# A nanobody against an HTH domain from Halococcus thailandensis

The site on this helix-turn-helix (HTH) domain-containing protein from Halococcus thailandensis mixes nonpolar side chains with charged ones, most of them acidic. A binder has to cover the greasy patches while leaving the nearby charges either paired or exposed to water.

Target sequence: MIPVTEERDDEGQYSSSWSEADFLEALREFDGVAGTRDVAERVGCSRKTAYRWLTDLAEKNEIDQRTAGRELIWLLAEDG

Starting nanobody (VHH): QVQLQESGGGLVQAGGSLRLSCAGSGRTSDIQVNAWFRQAPGKEREFVSSIFPSDGSTVYRDSVKGRFTIARDNAANAVYLQMNSLKPEDTAVYYCAAYAAGKSGLYWGQGTQVTVSS

This is the structural model for those sequences.
């Protein structure tokens, strides 16, 4: 049985058990358009953890980040 | 909660244009993103374009940039996709979608067929 990824609070002691693939897959499951909370719940991590991973992906131009009011919305970039 | 209805699909020759419309009803004030997707036979549904009602910003799939324009009429709660310089590879069922506060995932319309002949 593969261990379930544990989430620690903002200190993130076990957050390194996740990968970029986990967040990309969660976003794909939302048809490429989702808020941070939706991604976090699908991955099984805190919103802060999801924000960190999603921001890193956006900095790499793997996904887009856009603001909708006070919410952040993540969009899966077209993959070549 | 939110209902979406597409219209404007049809048959057009390559190089031609079509304008798709998407009428929204229900709790449309919760919509944070309007989007168009498409699905060609035997392929997975793919993102085409989105518009953010809050600031009017847009996102486009690379292959449609410069040819397609998404627009939103906030008063009518309608979304449009102007498709110019159409190519046979644009042939697909086009779906209107909306991401709204308080719902996980997207609301979807029923789809409208676009066929581009060579």
């Amino acid at each position: 049985m593969i261990p379930v990824t544990e989430e620690r609070d903002d200190e993130g002691q076990y957050s390194s058990s996740w990968s970029e693939a986990d967040f990309l897959e969660a976003l794909r499951e939302f048809d490429g358009v989702a808020g941070t909370r939706d991604v976090a719940e699908r991955v099984g991590c805190s919103r802060k953890t999801a924000y960190r991973w999603l921001t890193d992906l956006a900095e790499k131009n793997e996904i887009d980040q856009r603001t909708a009011g006070r919410e952040l919305i993540w969009l899966l970039a077209e993959d070549g | 909660q939110v209902q979406l209805q597409e219209s404007g699909g049809g048959l057009v020759q390559a190089g031609g244009s079509l304008r798709l419309s998407c009428a929204g009803s229900g709790r449309t004030s919760d919509i944070q993103v309007n989007a168009w997707f498409r699905q060609a036979p035997g392929k997975e549904r793919e993102f085409v374009s989105s518009i953010f009602p809050s600031d009017g910003s847009t996102v486009y799939r690379d292959s449609v940039k410069g040819r397609f324009t998404i627009a939103r009429d906030n008063a009518a709660n309608a979304v449009y996709l102007q498709m110019n310089s159409l190519k046979p590879e644009d042939t697909a069922v086009y779906y209107c979608a909306a991401y709204a506060a308080g719902k996980s995932g997207l609301y979807w319309g029923q789809g409208t067929q676009v066929t581009v002949s060579s």

Nothing here is measured at the bench: all structures and outcomes are a model's predictions. Residues are numbered sequentially along each chain, not by an antibody scheme. Every change is to the binder, and each variant is compared with the parent sequence, the best design up to that point.

## CDR2 and the target's strands

The first variant combines Q32Y, F52Q and S104W, and ranks far worse. In the parent, binder Q32 rests on target A68, F52 lies across target R66, I73 and L75, and S104 grazes target F30 and D38. The variant cannot be placed reliably. A polar amide may be a poor cover for I73 and L75, but either new aromatic could also be responsible.

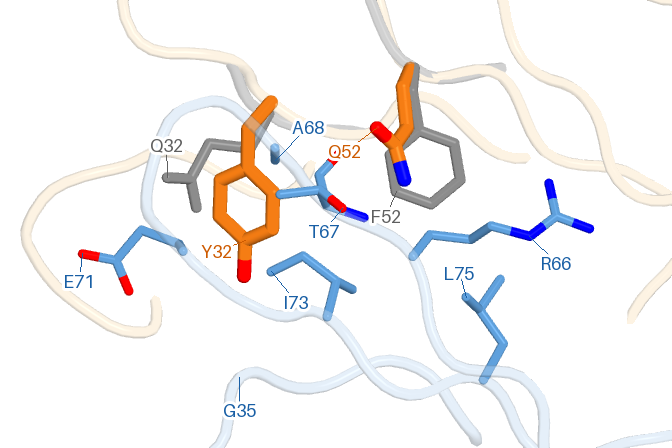
F52Q and Q32Y laid onto the parent's pose, with old side chains gray, new ones orange and target residues, including R66, A68, I73 and L75, blue. These views use one predicted model apiece and draw its polar contacts as dashes; the text follows the consensus of the predictions, so the two can differ.

S50E is strongly disfavored by the calculation. The small CDR2 serine only brushes target L75, and with glutamate no dependable complex emerges. A longer, charged side chain beside a leucine probably loses water without finding a partner.

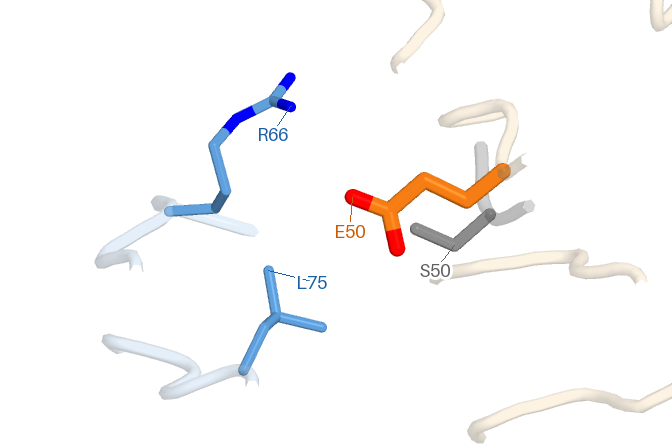
S50E shown with target R66 and L75.

## Binder position 99 and the CDR1 side

Together, S54Y, V59I and Y99I rank worse. Binder S54 skims target T67, A68 and G69, and V59 skims target D64, R66 and L75. Y99, in CDR3, does much more: it lies against target V33, A34 and I73 and hydrogen-bonds to D38 and the G35 backbone. The variant's placement is uncertain. Isoleucine cannot make those bonds, though the three changes are not separated.

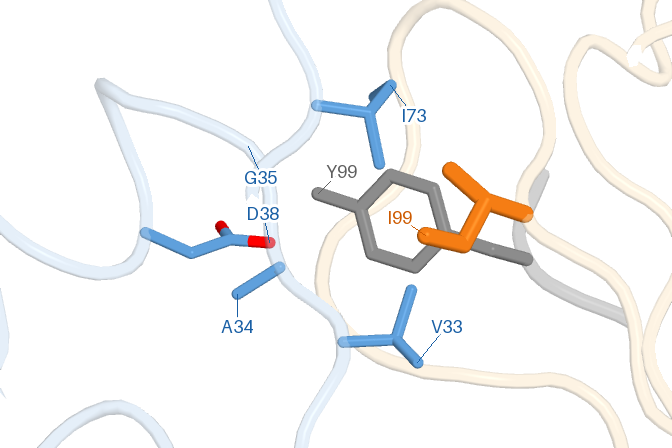
Y99I among target V33, A34, G35, D38 and I73.

Y99V alone also ranks worse, again without a trustworthy pose. Valine keeps nonpolar character but lacks the ring and hydroxyl, suggesting that this spot needs reach and a polar tip as well.

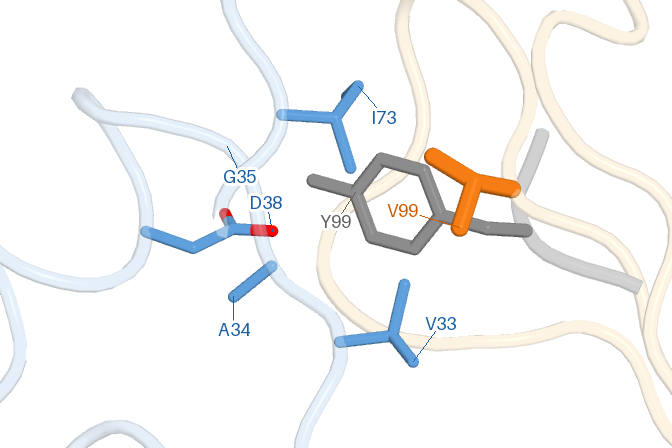
Y99V with target V33, A34, G35, D38 and I73.

The calculation strongly disfavors V33I, F52V and Y99D in combination. Binder V33, in CDR1, meets target V33 and I73, so all three original residues share target I73. No clear binding mode remains. Aspartate would bring negative charge near target D38, but the other changes may contribute.

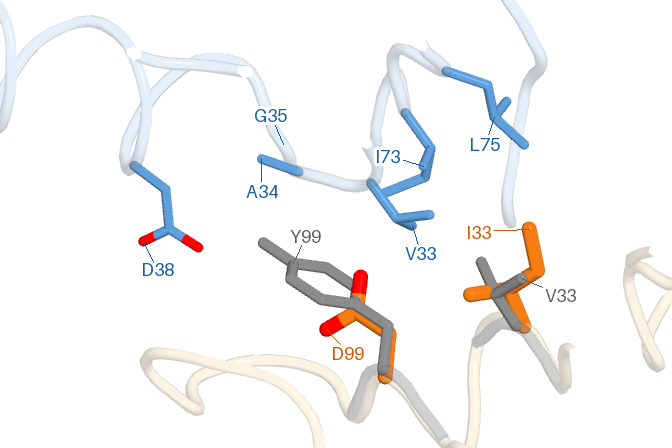
Y99D and V33I laid onto the parent's pose, near target V33, D38, I73 and L75.

With Y99P, the design ranks far worse and has no settled pose. Proline gives up the tyrosine's reach and hydrogen bonds and also constrains the backbone, which may explain a larger penalty than valine's.

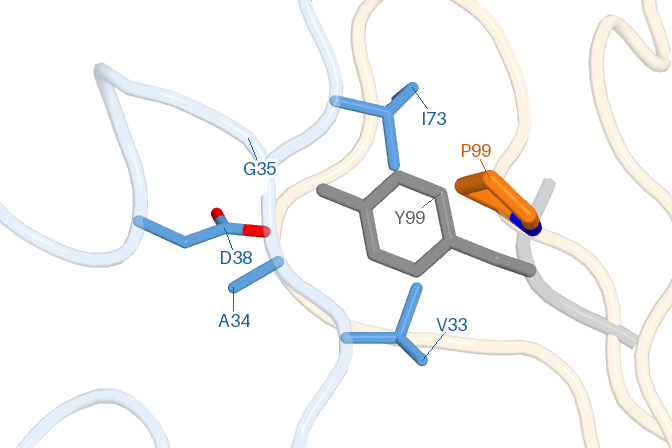
Y99P beside target V33, A34, G35, D38 and I73.

V33P is likewise heavily disfavored. The binder valine's contact with target V33 and I73 gives way to an unresolved interface. Proline is nonpolar too, so the cause may be its shape or its missing backbone NH.

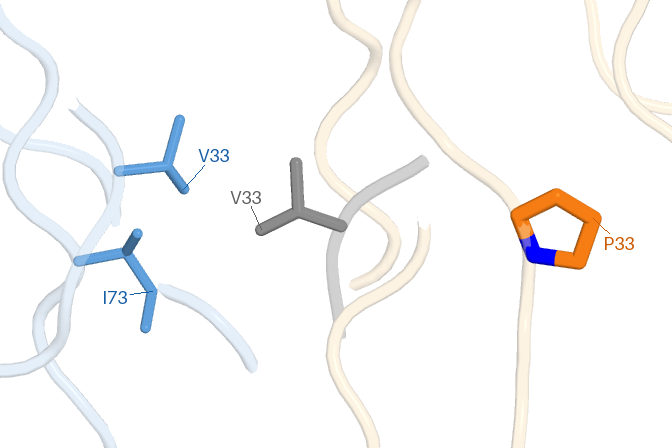
V33P laid onto the parent's pose, facing target V33 and I73.

## Across CDR2 and CDR3

A variant carrying S54Q, V59M and G105D ranks far worse. All three original residues touch the target lightly, with binder G105 next to target F30 and D38. The model finds no convincing placement. An aspartate near D38 could be repelled, although both CDR2 side chains also grow.

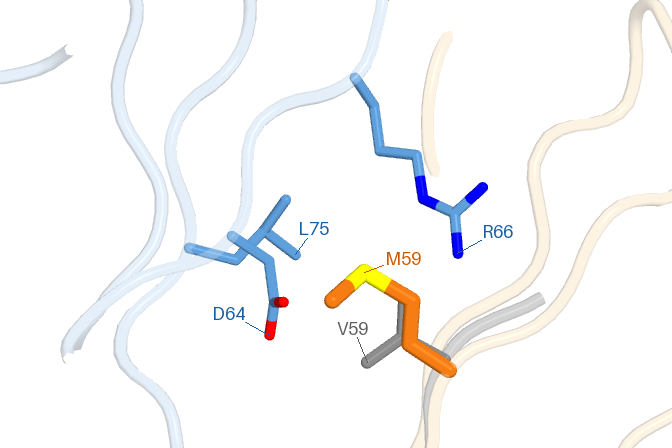
V59M alongside target D64, R66 and L75.

L106D is strongly disfavored by the calculation. This CDR3 leucine leans on target D31, as do binder framework residues F37 and W108. Aspartate leaves the pose undetermined, plausibly because it replaces a nonpolar contact with two facing negative charges.

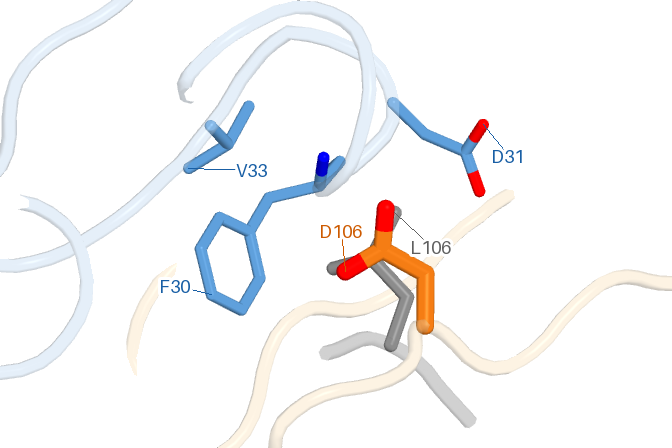
L106D near target F30, D31 and V33.

Enlarging the CDR2 ring with F52W ranks far worse. Phenylalanine's contacts with target R66, I73 and L75 have no reliable counterpart in the variant. Tryptophan is still aromatic, so its bulk is the likelier problem.

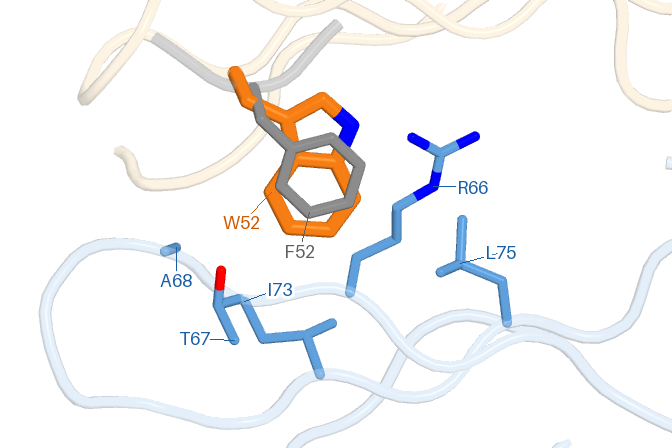
F52W over target R66, T67, A68, I73 and L75.

G105S ranks far better and becomes the parent sequence. The glycine grazes target F30 and D38, whereas the serine holds no lasting contact. Elsewhere, binder framework residues F47 and D62 gain packing against target A77 and E78, respectively. Serine may restrict CDR3 and shift how the nanobody sits, but its own contacts do not explain the gain.

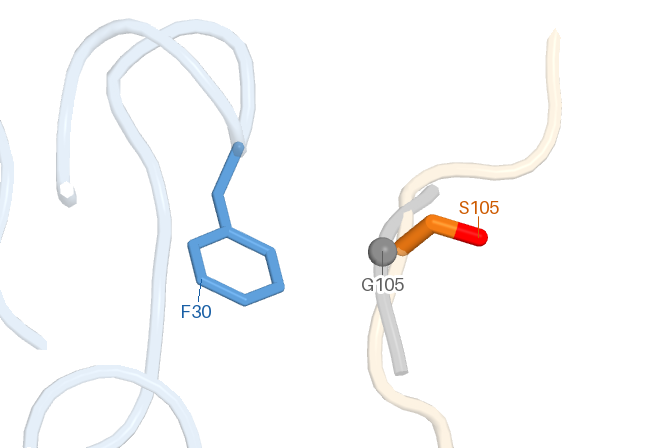
G105S shown with target F30.

Next door, S104K is heavily disfavored. The serine lies at the edge of target F30 and D38, and the lysine variant cannot be positioned with confidence. An opposite charge near D38 looks attractive, but there may be too little room for it.

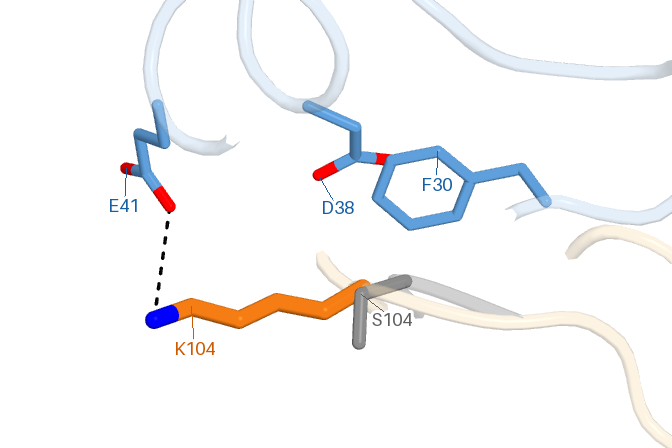
S104K near target F30, D38 and E41.

## The loops around target A68 and D38

The calculation favors Q32L, which joins G105S in the parent sequence. Leucine keeps glutamine's contact with target A68 and adds one with E71, while binder Y99 loses its packing against target A34. A nonpolar side chain plausibly suits the alanine methyl and the carbon stem of the glutamate.

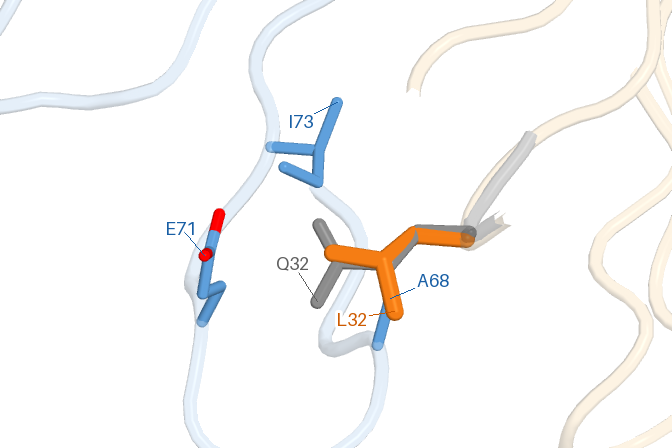
Q32L with target A68, E71 and I73.

On this parent, F52V alone ranks far worse. The ring now spans target R66, A68, I73 and L75, and the valine variant has no dependable pose. Lost nonpolar coverage may be the cost in this sequence background.

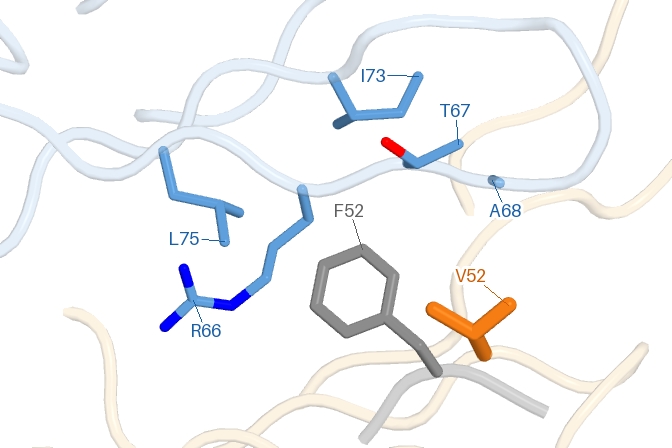
F52V opposite target R66, T67, A68, I73 and L75.

The set S54G, S104H and L106K is strongly disfavored by the calculation. Binder S54 loses its light touch on target T67 and A68, and histidine loses the hydrogen bond that S104 now makes to target D38. Lysine trades leucine's packing on target V33 for a salt bridge with D31 and hydrogen bonds to the backbone of target F30 and V33. Binder V33, V59 and Y99 gain packing too. Added contacts thus do not guarantee a better prediction. The lost D38 bond is one possible cause.

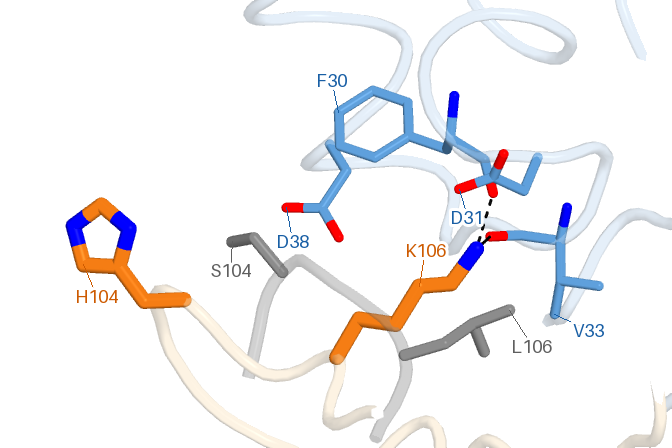
L106K and S104H with target F30, D31, V33 and D38.

Changing V59Y, A101N and S104Y at once ranks far worse. In the parent, binder V59 brushes target D64, R66 and A77, A101 brushes target E71, and S104 bonds to target D38. Every side chain grows and the pose becomes uncertain, so crowding is plausible but cannot be assigned to one position.

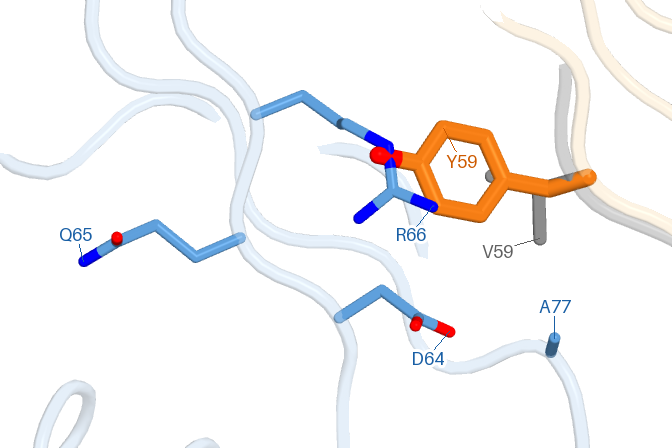
V59Y laid onto the parent's pose, near target D64, Q65, R66 and A77.

F52V, K103E and S105G together rank better, and all three pass into the parent sequence. Binder V52 keeps target R66 and A68 but gives up I73 and L75. Binder T58 gains a backbone hydrogen bond to target R66, and V59 now rests against that arginine. Position 103 only grazes target D38 with either charge, and the restored G105 again skims target F30 and D38.

CDR2 may settle closer around R66 with the smaller side chain. Yet F52V alone is disfavored, and the glycine undoes an earlier gain. The effects appear to depend on one another, and no single change can take the credit.

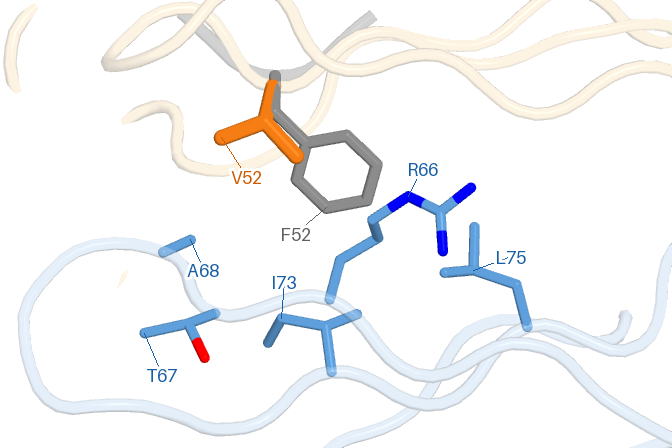
F52V with target R66, T67, A68, I73 and L75.

Y99K with S104Y and L106Y ranks far worse. In this parent, binder Y99 covers target V33 and I73 and hydrogen-bonds to E71, S104 bonds to target D38, and L106 touches target V33. No reliable complex is predicted. Removing one ring and adding two elsewhere probably disrupts the fit of CDR3.

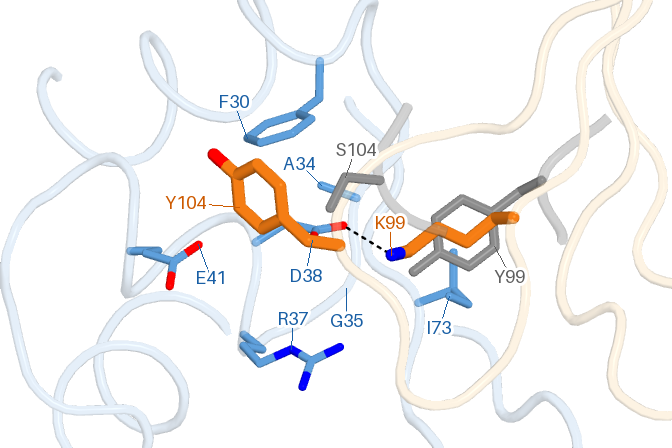
Y99K and S104Y near target F30, D38, E41 and I73.

## The whole interface

The best design overall differs from the start by Q32L, F52V and K103E, with position 105 back to glycine. It ranks far better than the starting nanobody, and its interface is predicted with confidence.

Final sequence: QVQLQESGGGLVQAGGSLRLSCAGSGRTSDILVNAWFRQAPGKEREFVSSIVPSDGSTVYRDSVKGRFTIARDNAANAVYLQMNSLKPEDTAVYYCAAYAAGESGLYWGQGTQVTVSS

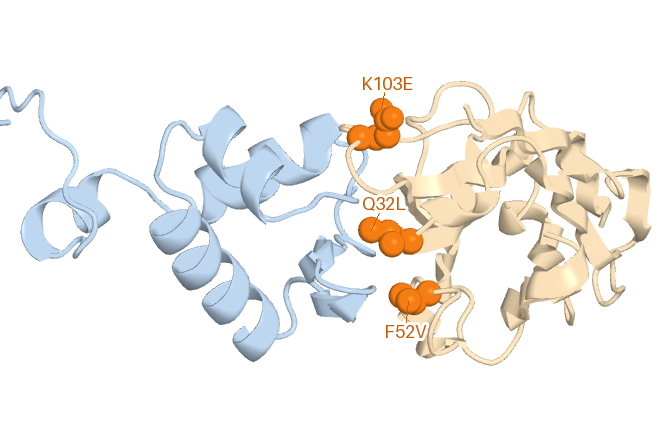
The final complex, with the target pale blue, the binder pale orange and side chains that differ from the start as orange spheres.

## What the target asks of a binder

The predictions favor nonpolar cover for target V33 and I73, supplied by binder V33, Y99 and L106. Tyrosine at 99 adds a hydroxyl for an acidic neighbor, and every variant replacing it ranks worse. They also favor leucine at binder 32, against target A68 and E71, and a small serine at 104, which bonds to target D38.

Along the target's strands, binder V52, V59 and the T58 backbone gather around R66. Position 52 is best kept nonpolar and no larger than phenylalanine, with valine favored only alongside E103 and G105.

The nanobody framework, left unchanged throughout, carries much of the modelled interface. Its F37 and W108 lie against target D31, and R45 pairs with that charge. Binder F47 covers target L75 and A77, while R61 forms a salt bridge with target E78.

The predictions argue against acidic side chains at binder 50 and 106, proline at 33 and 99, and bulk at 104. They give no support to adding lysine simply because the target is acidic, and they favor judging each change in the sequence that will carry it.